# A minibinder against a Bacteroidota response regulatory domain-containing protein

Target sequence: MKTHTITQIDILIMEDNIFYNNLIAKTIHNFQQKPEIKNRFNLNVNQYTNPDECLKKAKEYNNQNIISIAFVDYYLGDGINGKHLVNLLVERNKNIKIVLMSQSEKVIEKTNVPMSESNRFVKILKHEYTPDICCTIIENYISNL

Starting binder, 63 residues: MSEEAKEYLATLSPEDAEAAEFILRSLSRMKGGDEEKTDRFVEILKKYSPETIKNLARNTKSN

Predicted structure:
């Protein structure tokens, strides 16, 4: 059997707008179909529109370090319930990249991410090409494995 | 690469330009190298701080 090892990359999407959530997931699935990706990686997309369901699933990860990248609506990450979700994800997934998505340009212009968190967290703007930026982040992640 | 993208990259330090160019080239590959969309990507990247752009290109384990 030749080199058929496929690296599993688990991706979480927490976005309450189902249309936008599906657009991100579809763009990631299309990205995975590129020969240079599908022959080496399987991108497992875990979609949630309900933060309570997402939090319940995150609790099940129990020291497993399963999720590699999480795309989370910014207001969920800044609120009490969203902060709990993000903290749990970071606690349970040592090498996770947290991507906070916001419609607010003001949020994006901030540079006040503490140095200890700067390589785990990034804030991006939600617009028509955000799904492609998500794929760029994934591409960079897998290029550095 | 469009002239606008070249001008943008020239305003950055070598480290910042490397990160920004990586993002721009990745986006261009996903959209078939459309020059008009590349200018839109530059507009988008200009809204981010250089630190954010480097973070977009950074893996948490790459050190």
């Amino acid at each position: 059997m030749k080199t058929h090892t496929i690296t599993q990359i688990d991706i979480l999407i927490m976005e309450d707008n189902i249309f936008y959530n599906n657009l991100i997931a579809k763009t990631i699935h299309n990205f995975q179909q590129k020969p240079e990706i599908k022959n080496r990686f399987n991108l497992n997309v875990n979609q949630y529109t309900n933060p309570d369901e997402c939090l319940k699933k995150a609790k099940e990860y129990n020291n497993q370090n399963i999720i590699s990248i999480a795309f989370v609506d910014y207001y969920l990450g800044d609120g009490i319930n969203g902060k709990h979700l993000v903290n749990l994800l970071v606690e349970r997934n040592k090498n996770i990249k947290i991507v906070l998505m916001s419609q607010s340009e003001k949020v994006i212009e901030k540079t006040n991410v503490p140095m200890s968190e700067s390589n785990r967290f990034v804030k991006i703007l939600k617009h028509e090409y955000t799904p492609d930026i998500c794929c760029t982040i994934i591409e960079n992640y897998i290029s550095n494995l | 690469m469009s002239e606008e993208a070249k001008e943008y990259l020239a305003t950055l330090s070598p480290e910042d330009a490397e990160a920004a160019e990586f993002i721009l080239r990745s986006l261009s590959r996903m959209k078939g190298g459309d020059e008009e969309k590349t200018d839109r990507f530059v507009e988008i990247l200009k809204k981010y701080s250089p630190e954010t752009i480097k973070n977009l290109a950074r893996n948490t384990k790459s050190n």

The site on the target, a response regulatory domain-containing protein from Bacteroidota, comprised a helix running through Asp132, Thr136 and Asn140, strands bearing Lys97 and Val122, and a loop carrying Tyr129. The binder's helix 2 lay along the target helix, helix 3 met the loop, and helix 4 reached the strands. All structures and outcomes here were predicted by computation, and none was measured.

Substitutions were always in the binder. Each step was compared with the working design, meaning the best so far, initially the starting binder.

## The three contact helices

Step 1 put arginine in place of Lys37 and histidine in place of Lys47, both in helix 3. The variant was predicted to bind far worse and was dropped. Lys37 had rested on the target's Tyr129, and Lys47 had formed a salt bridge with its Glu105. Histidine, shorter and mostly neutral, would replace that bridge poorly, but the variant could not be placed reliably and neither substitution was tested alone.

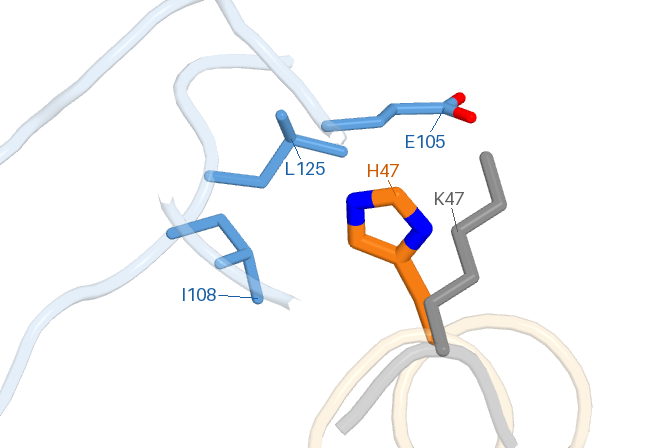
Histidine in place of Lys47 near the target's Glu105, Ile108 and Leu125, with the old side chain gray, the new one orange and target residues blue. Only one of the repeated predictions is pictured each time, with dashes for its possible hydrogen bonds; the description keeps to bonds found in a majority of the models.

In step 2, leucine in place of Asn55, in helix 4, seemed to hurt predicted binding badly and was discarded. Asn55 had touched the target's Val122 and hydrogen-bonded through its backbone to Lys97. Leucine retains that backbone, so the bulkier, nonpolar side chain was presumably at fault, although no dependable complex emerged to show how.

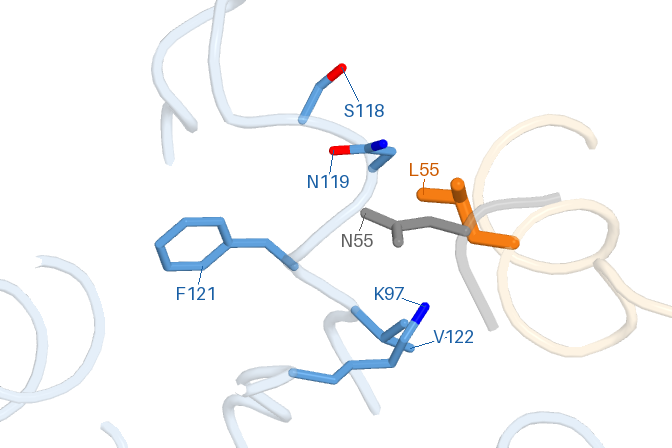
Leucine in place of Asn55, with the target's Lys97, Asn119 and Val122.

Step 3 combined tyrosine in place of Ile44, in helix 3, with glutamine in place of Asn59, in helix 4. The modelled grip loosened greatly, and both were rejected. Ile44 had sat against the target's His127 and Tyr129, while Asn59 had hydrogen-bonded to the target backbone at Tyr141. Either larger residue might have crowded its neighbours, but the binding arrangement became uncertain.

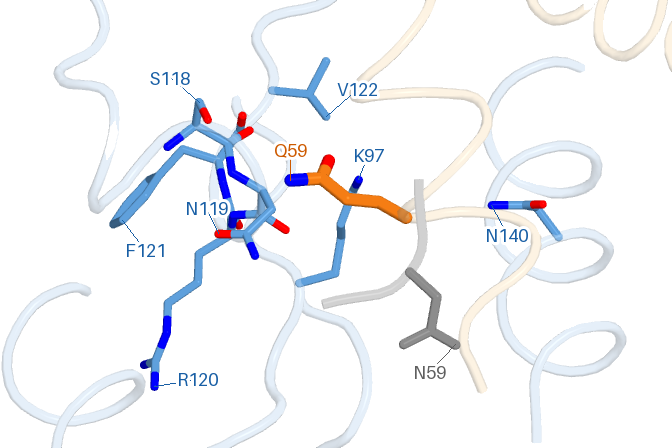
Glutamine in place of Asn59, with the target's Lys97, Asn119, Phe121 and Asn140.

In step 4, proline in place of Ile23, in helix 2, pushed predicted binding downward and was not kept. Ile23 had leaned on the target's Thr136, and the variant found no convincing position. Proline lacks the backbone hydrogen that holds a helix together, so it may have distorted helix 2 as well as removing that packing.

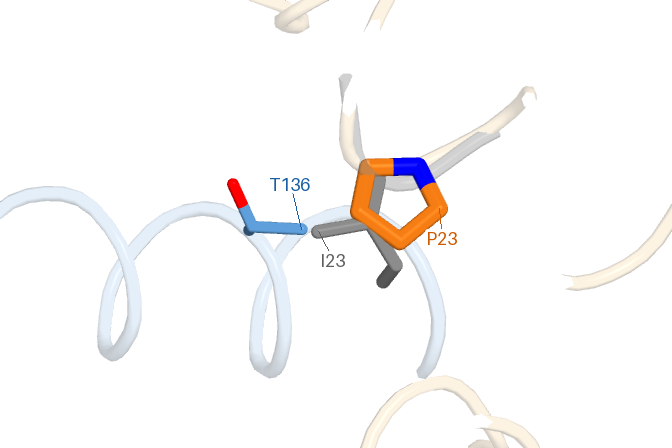
Proline in place of Ile23, beside the target's Thr136.

When step 5 introduced tyrosine in place of Asn59, the predicted complex was far weaker, and asparagine stayed. The small amide had lain against the target's Asn144 while bonding to its Tyr141 backbone. A large ring probably could not fit the same way, though the variant's placement was too doubtful to confirm this.

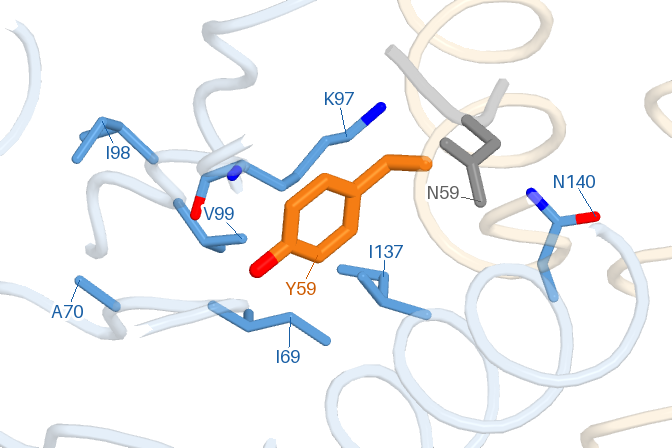
Tyrosine in place of Asn59, with the target's Lys97, Val99, Ile137 and Asn140.

## Helix 4 and the end of helix 2

Step 6 tried leucine in place of Ala57, in helix 4. The expected effect was stronger binding, and this became the working design. Leucine preserved the backbone hydrogen bond to the target's Asn140 and added side-chain packing against it. Covering a surface beyond alanine's reach plausibly explained the gain, since even polar residues offer area to pack on. Elsewhere, the binder's Thr60 gained packing on the target's Asn95, while binder Met30 lost touch with target Phe31.

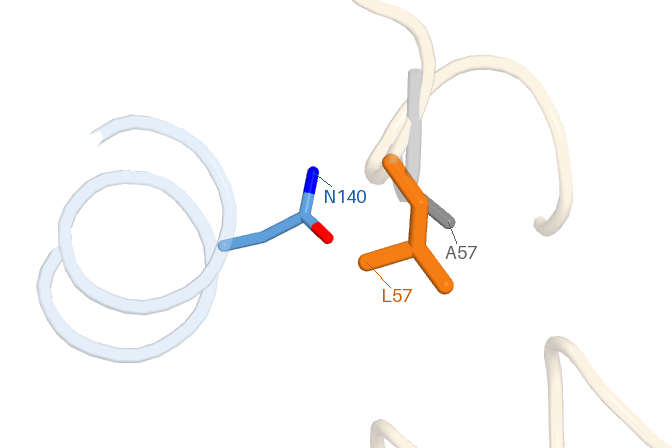
Leucine in place of Ala57, beside the target's Asn140.

The step 7 variant, with arginine in place of Thr52 in helix 4, was predicted to bind much worse and was dropped. Threonine had only grazed the target's Val122 and Lys123. A long, positive side chain may have been crowded there or repelled by the lysine, but there was no trustworthy complex to inspect.

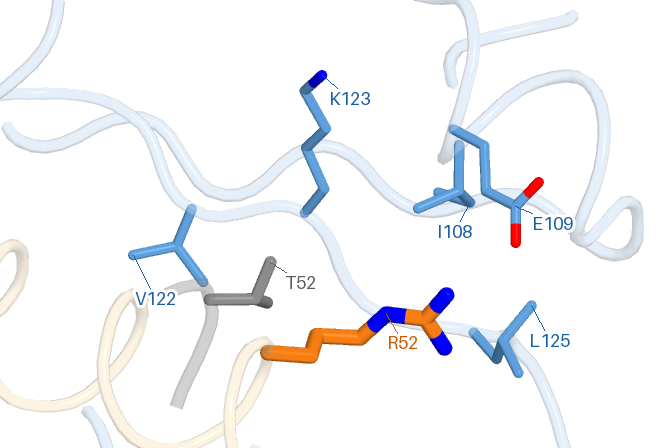
Arginine in place of Thr52, with the target's Glu109, Val122 and Lys123.

In step 8, serine in place of Lys31, in helix 2, appeared to hurt modelled binding, so lysine was retained. It had lain on the target's Tyr129 and formed a salt bridge with its Asp132, whereas serine made no lasting contact. The spot seemed to suit lysine's combination of a carbon chain for the ring and a positive tip for the acid.

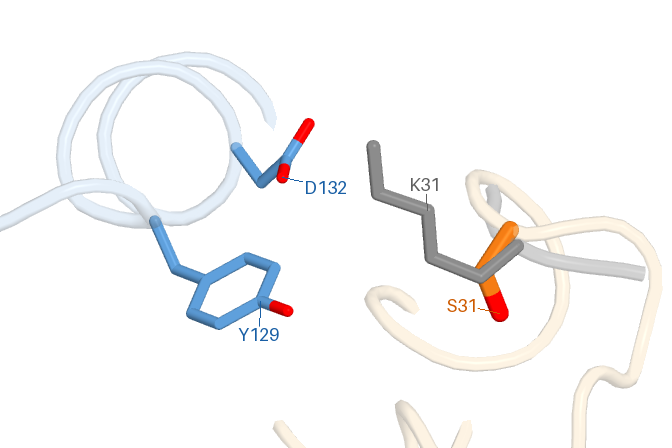
Serine in place of Lys31, with the target's Tyr129 and Asp132.

With serine in place of Thr52 in step 9, the predicted grip neither tightened nor loosened appreciably, and threonine stayed. The faint contacts with the target's Val122 and Lys123 disappeared, as did the packing of binder Asn55 and Leu56 on target Val122 and Ile137, respectively. Set beside arginine, this suggested that position 52 contributed little but was sensitive to bulk or charge.

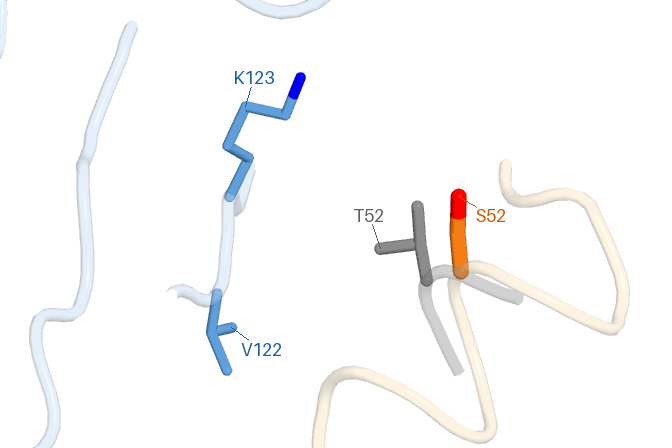
Serine in place of Thr52, with the target's Val122 and Lys123.

Step 10 paired leucine in place of Ile53, in helix 4, with arginine in place of Lys61, in the tail. Together they pushed predicted binding upward, and both entered the working design. The contacts did not explain why. Position 53 had no consistent target partner before or after, and arginine lost lysine's marginal contacts with the target's Asn95 and Asn119. Leucine generally favors helices more than isoleucine does, but neither substitution could be credited alone.

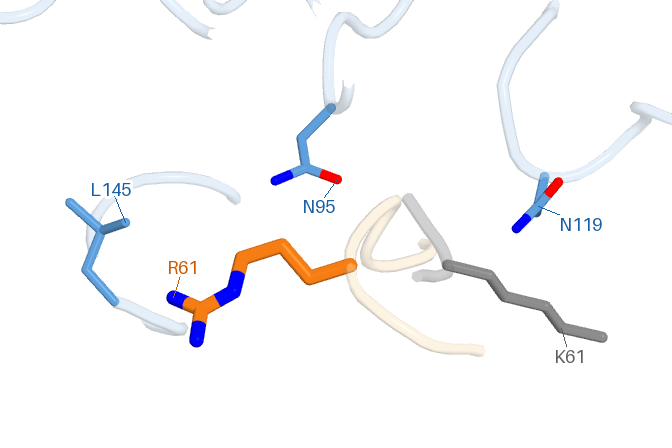
Arginine in place of Lys61, with the target's Asn95, Asn119 and Leu145.

## The Tyr129 loop and the binder's C-terminal region

When step 11 introduced isoleucine in place of Phe41, in helix 3, and glutamine in place of Arg61, the computed complex was weaker, and the pair was set aside. Isoleucine still met the target's Tyr129, as phenylalanine had, and neither residue at 61 held a stable contact. Losing an aromatic ring or a positive charge could have mattered, but the contacts left the cause open.

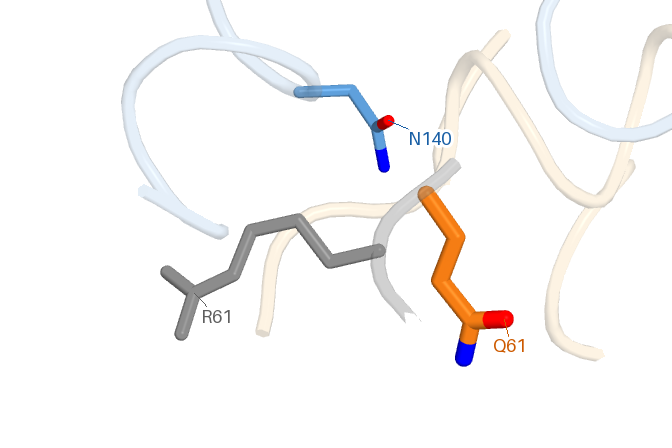
Glutamine in place of Arg61, with the target's Asn140.

Step 12 repeated arginine in place of Thr52 on the updated working design. The expected effect was again much weaker binding, and it was rejected. Threonine's light touch on the target's Val122 and Lys123 gave way to an unresolved complex, so the intervening substitutions had apparently not made this position more accommodating.

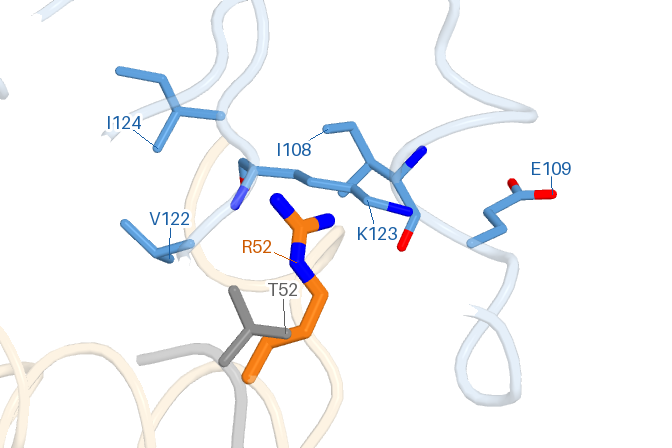
Arginine in place of Thr52, with the target's Val122, Lys123 and Ile124.

The step 13 variant, with proline in place of Arg58 in helix 4, was dropped for far worse predicted binding. Arg58 had contacted the target's Asn119 and hydrogen-bonded through its backbone to Lys97. The variant had no credible placement, perhaps because proline's rigid ring disturbed the backbone needed for that bond.

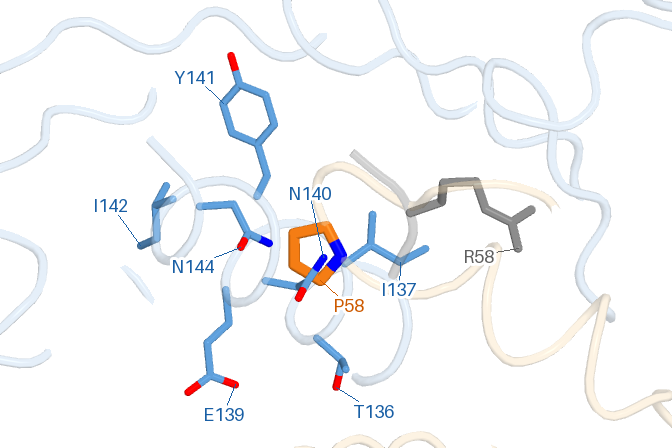
Proline in place of Arg58, with the target's Ile137, Asn140 and Tyr141.

In step 14, serine in place of Leu57 and asparagine in place of Thr60, both in helix 4, seemed to hurt predicted binding severely and were discarded. Serine hardly reached the target's Asn140, and asparagine lost threonine's hydrogen bond to the target's Asn95 backbone and its packing on Lys97. The binder's Phe22 and Ile23 also came away from target Thr136, suggesting that the combined disturbance spread to helix 2.

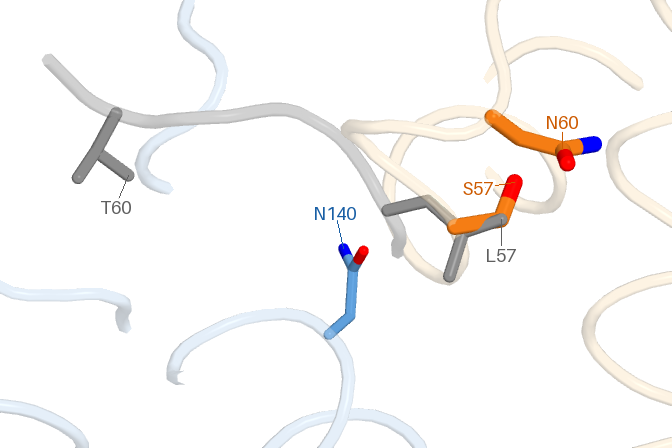
Serine in place of Leu57 and asparagine in place of Thr60, with the target's Asn140.

## The target helix and neighbouring strands

With alanine in place of Leu27, in helix 2, the modelled grip loosened sharply in step 15, and leucine was kept. It had packed against the target's Asp132 and Ile133, while alanine merely brushed Asp132 and Thr136. The binder's Phe41 gained contact with target Ile133, but this apparently could not make up for the missing nonpolar bulk.

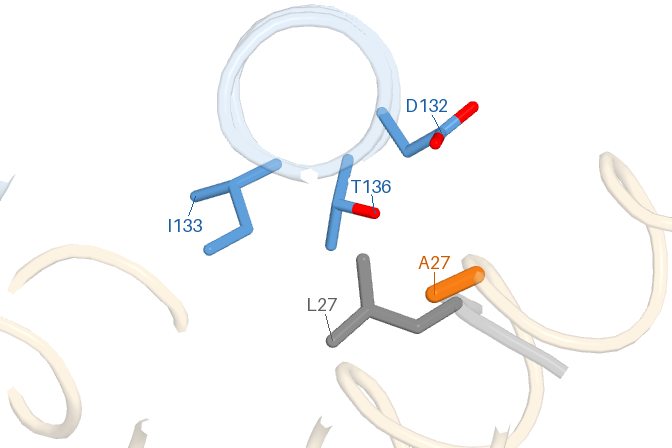
Alanine in place of Leu27, with the target's Asp132, Ile133 and Thr136.

In step 16, isoleucine in place of Leu56, in helix 4, moved predicted binding upward and joined the working design. It maintained the packing on the target's Val122 and Ile137 and also reached Ile124. The two side chains are the same size, so branching nearer the backbone probably matched this hydrophobic patch better.

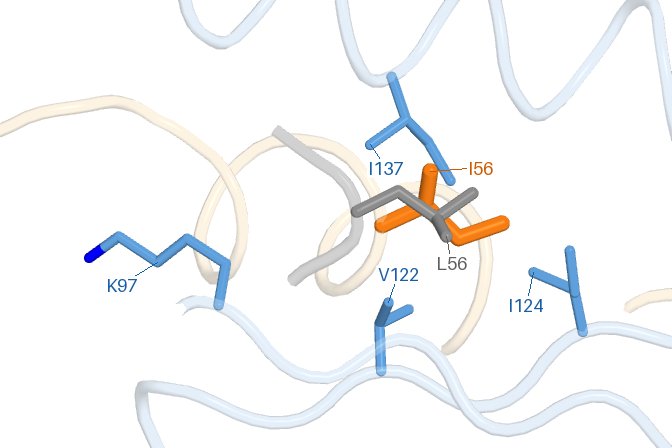
Isoleucine in place of Leu56, with the target's Val122, Ile124 and Ile137.

When step 17 introduced valine in place of Tyr48, in the loop after helix 3, the predicted complex was about as tight, and tyrosine stayed. Valine gave up packing on the target's Ile124 and Leu125 and a hydrogen bond to the Leu125 backbone. The binder's Ile56 also lost that Ile124 contact. New hydrogen bonds from binder Ser62 to the target backbone at Asn144 and Leu145 may have compensated.

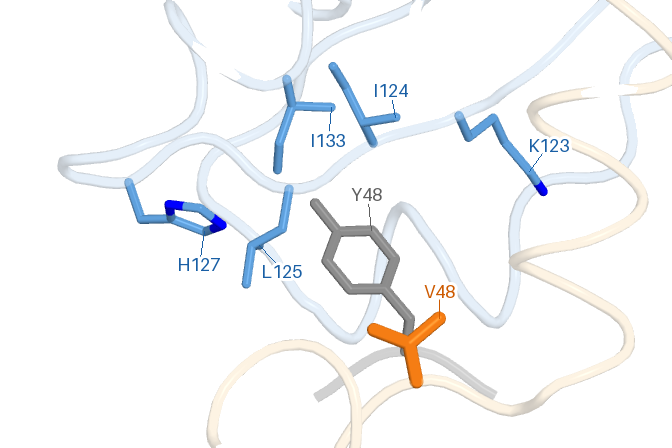
Valine in place of Tyr48, with the target's Ile124, Leu125 and His127.

Step 18 tried aspartate in place of Asn59. The expected effect was weaker binding, and it was not adopted. By then Asn59 lay against the target's Asn119 and hydrogen-bonded to its Phe121 backbone, whereas aspartate only skimmed Asn119 and Asn144. Aspartate is similar in size but charged, and cannot donate a side-chain hydrogen bond, which may explain the loss. Neighbouring contacts shifted too, with binder Thr60 leaving target Ile137 and Asn140.

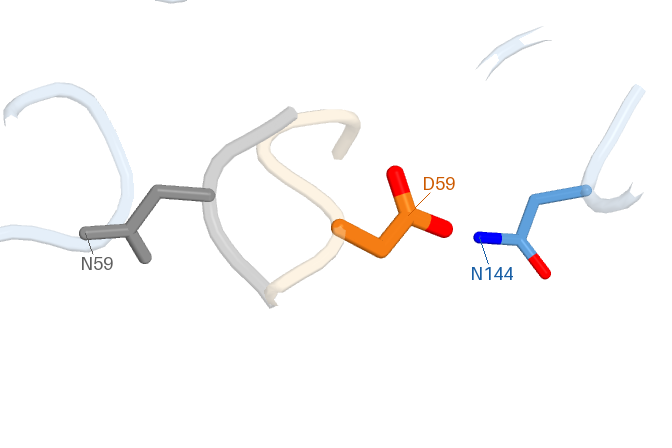
Aspartate in place of Asn59, with the target's Asn144.

The step 19 variant, with valine in place of Ile44 and alanine in place of Leu57, was predicted to bind far worse and was dropped. Valine still touched the target's His127 and Tyr129. Alanine kept the backbone bond to target Asn140 but lost the packing, and binder Ile23, Ile56 and Asn59 also lost contacts. Reversing step 6 probably contributed, although valine's share remained unknown.

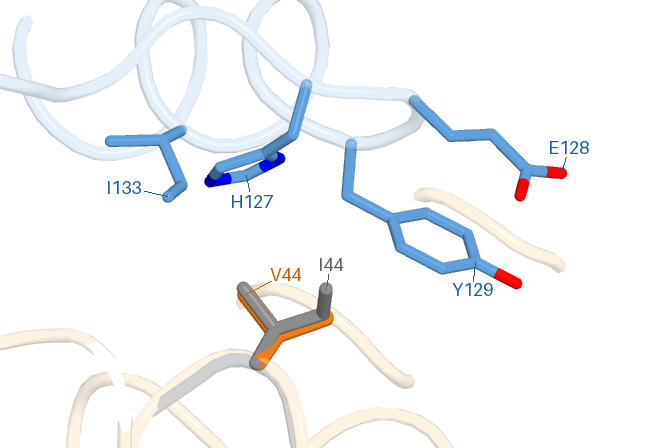
Valine in place of Ile44, with the target's His127, Tyr129 and Ile133.

## The whole interface

The best design came from step 16. It carried leucine in place of Ile53, isoleucine in place of Leu56, leucine in place of Ala57 and arginine in place of Lys61. It was predicted to bind far better than the starting binder, with a confidently modelled interface.

Final binder: MSEEAKEYLATLSPEDAEAAEFILRSLSRMKGGDEEKTDRFVEILKKYSPETLKNILRNTRSN

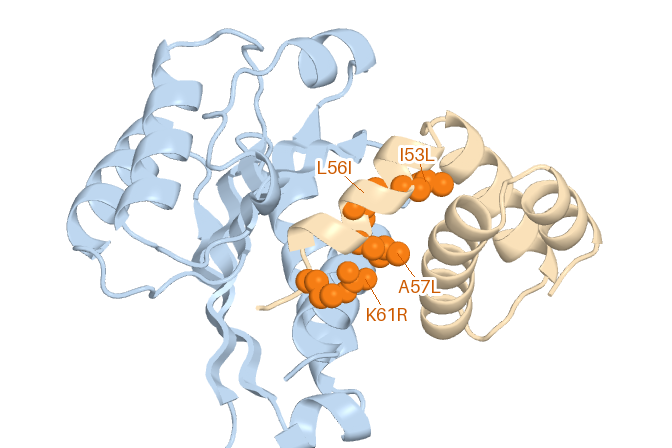
The final complex, with the target pale blue, the binder pale orange and side chains that differ from the start as orange spheres.

The predictions favored well-fitted nonpolar side chains on the binder: leucine at 27 against the target's Asp132 and Ile133, isoleucine at 56 against its Val122, Ile124 and Ile137, and leucine at 57 over its Asn140. They also favored a long, positive residue at 31 for the target's Tyr129 and Asp132, and a small, neutral amide at 59. The binder's Phe41 and Ile44 remained against the target's Tyr129, though they were only varied alongside other positions. Binder Leu53 and Arg61 were supported only as a pair.

Binder position 48 tolerated valine, and 52 tolerated serine. The predictions argued against proline at 23 or 58, shortening 27 or 31, arginine at 52, leucine at 55, and tyrosine or aspartate at 59.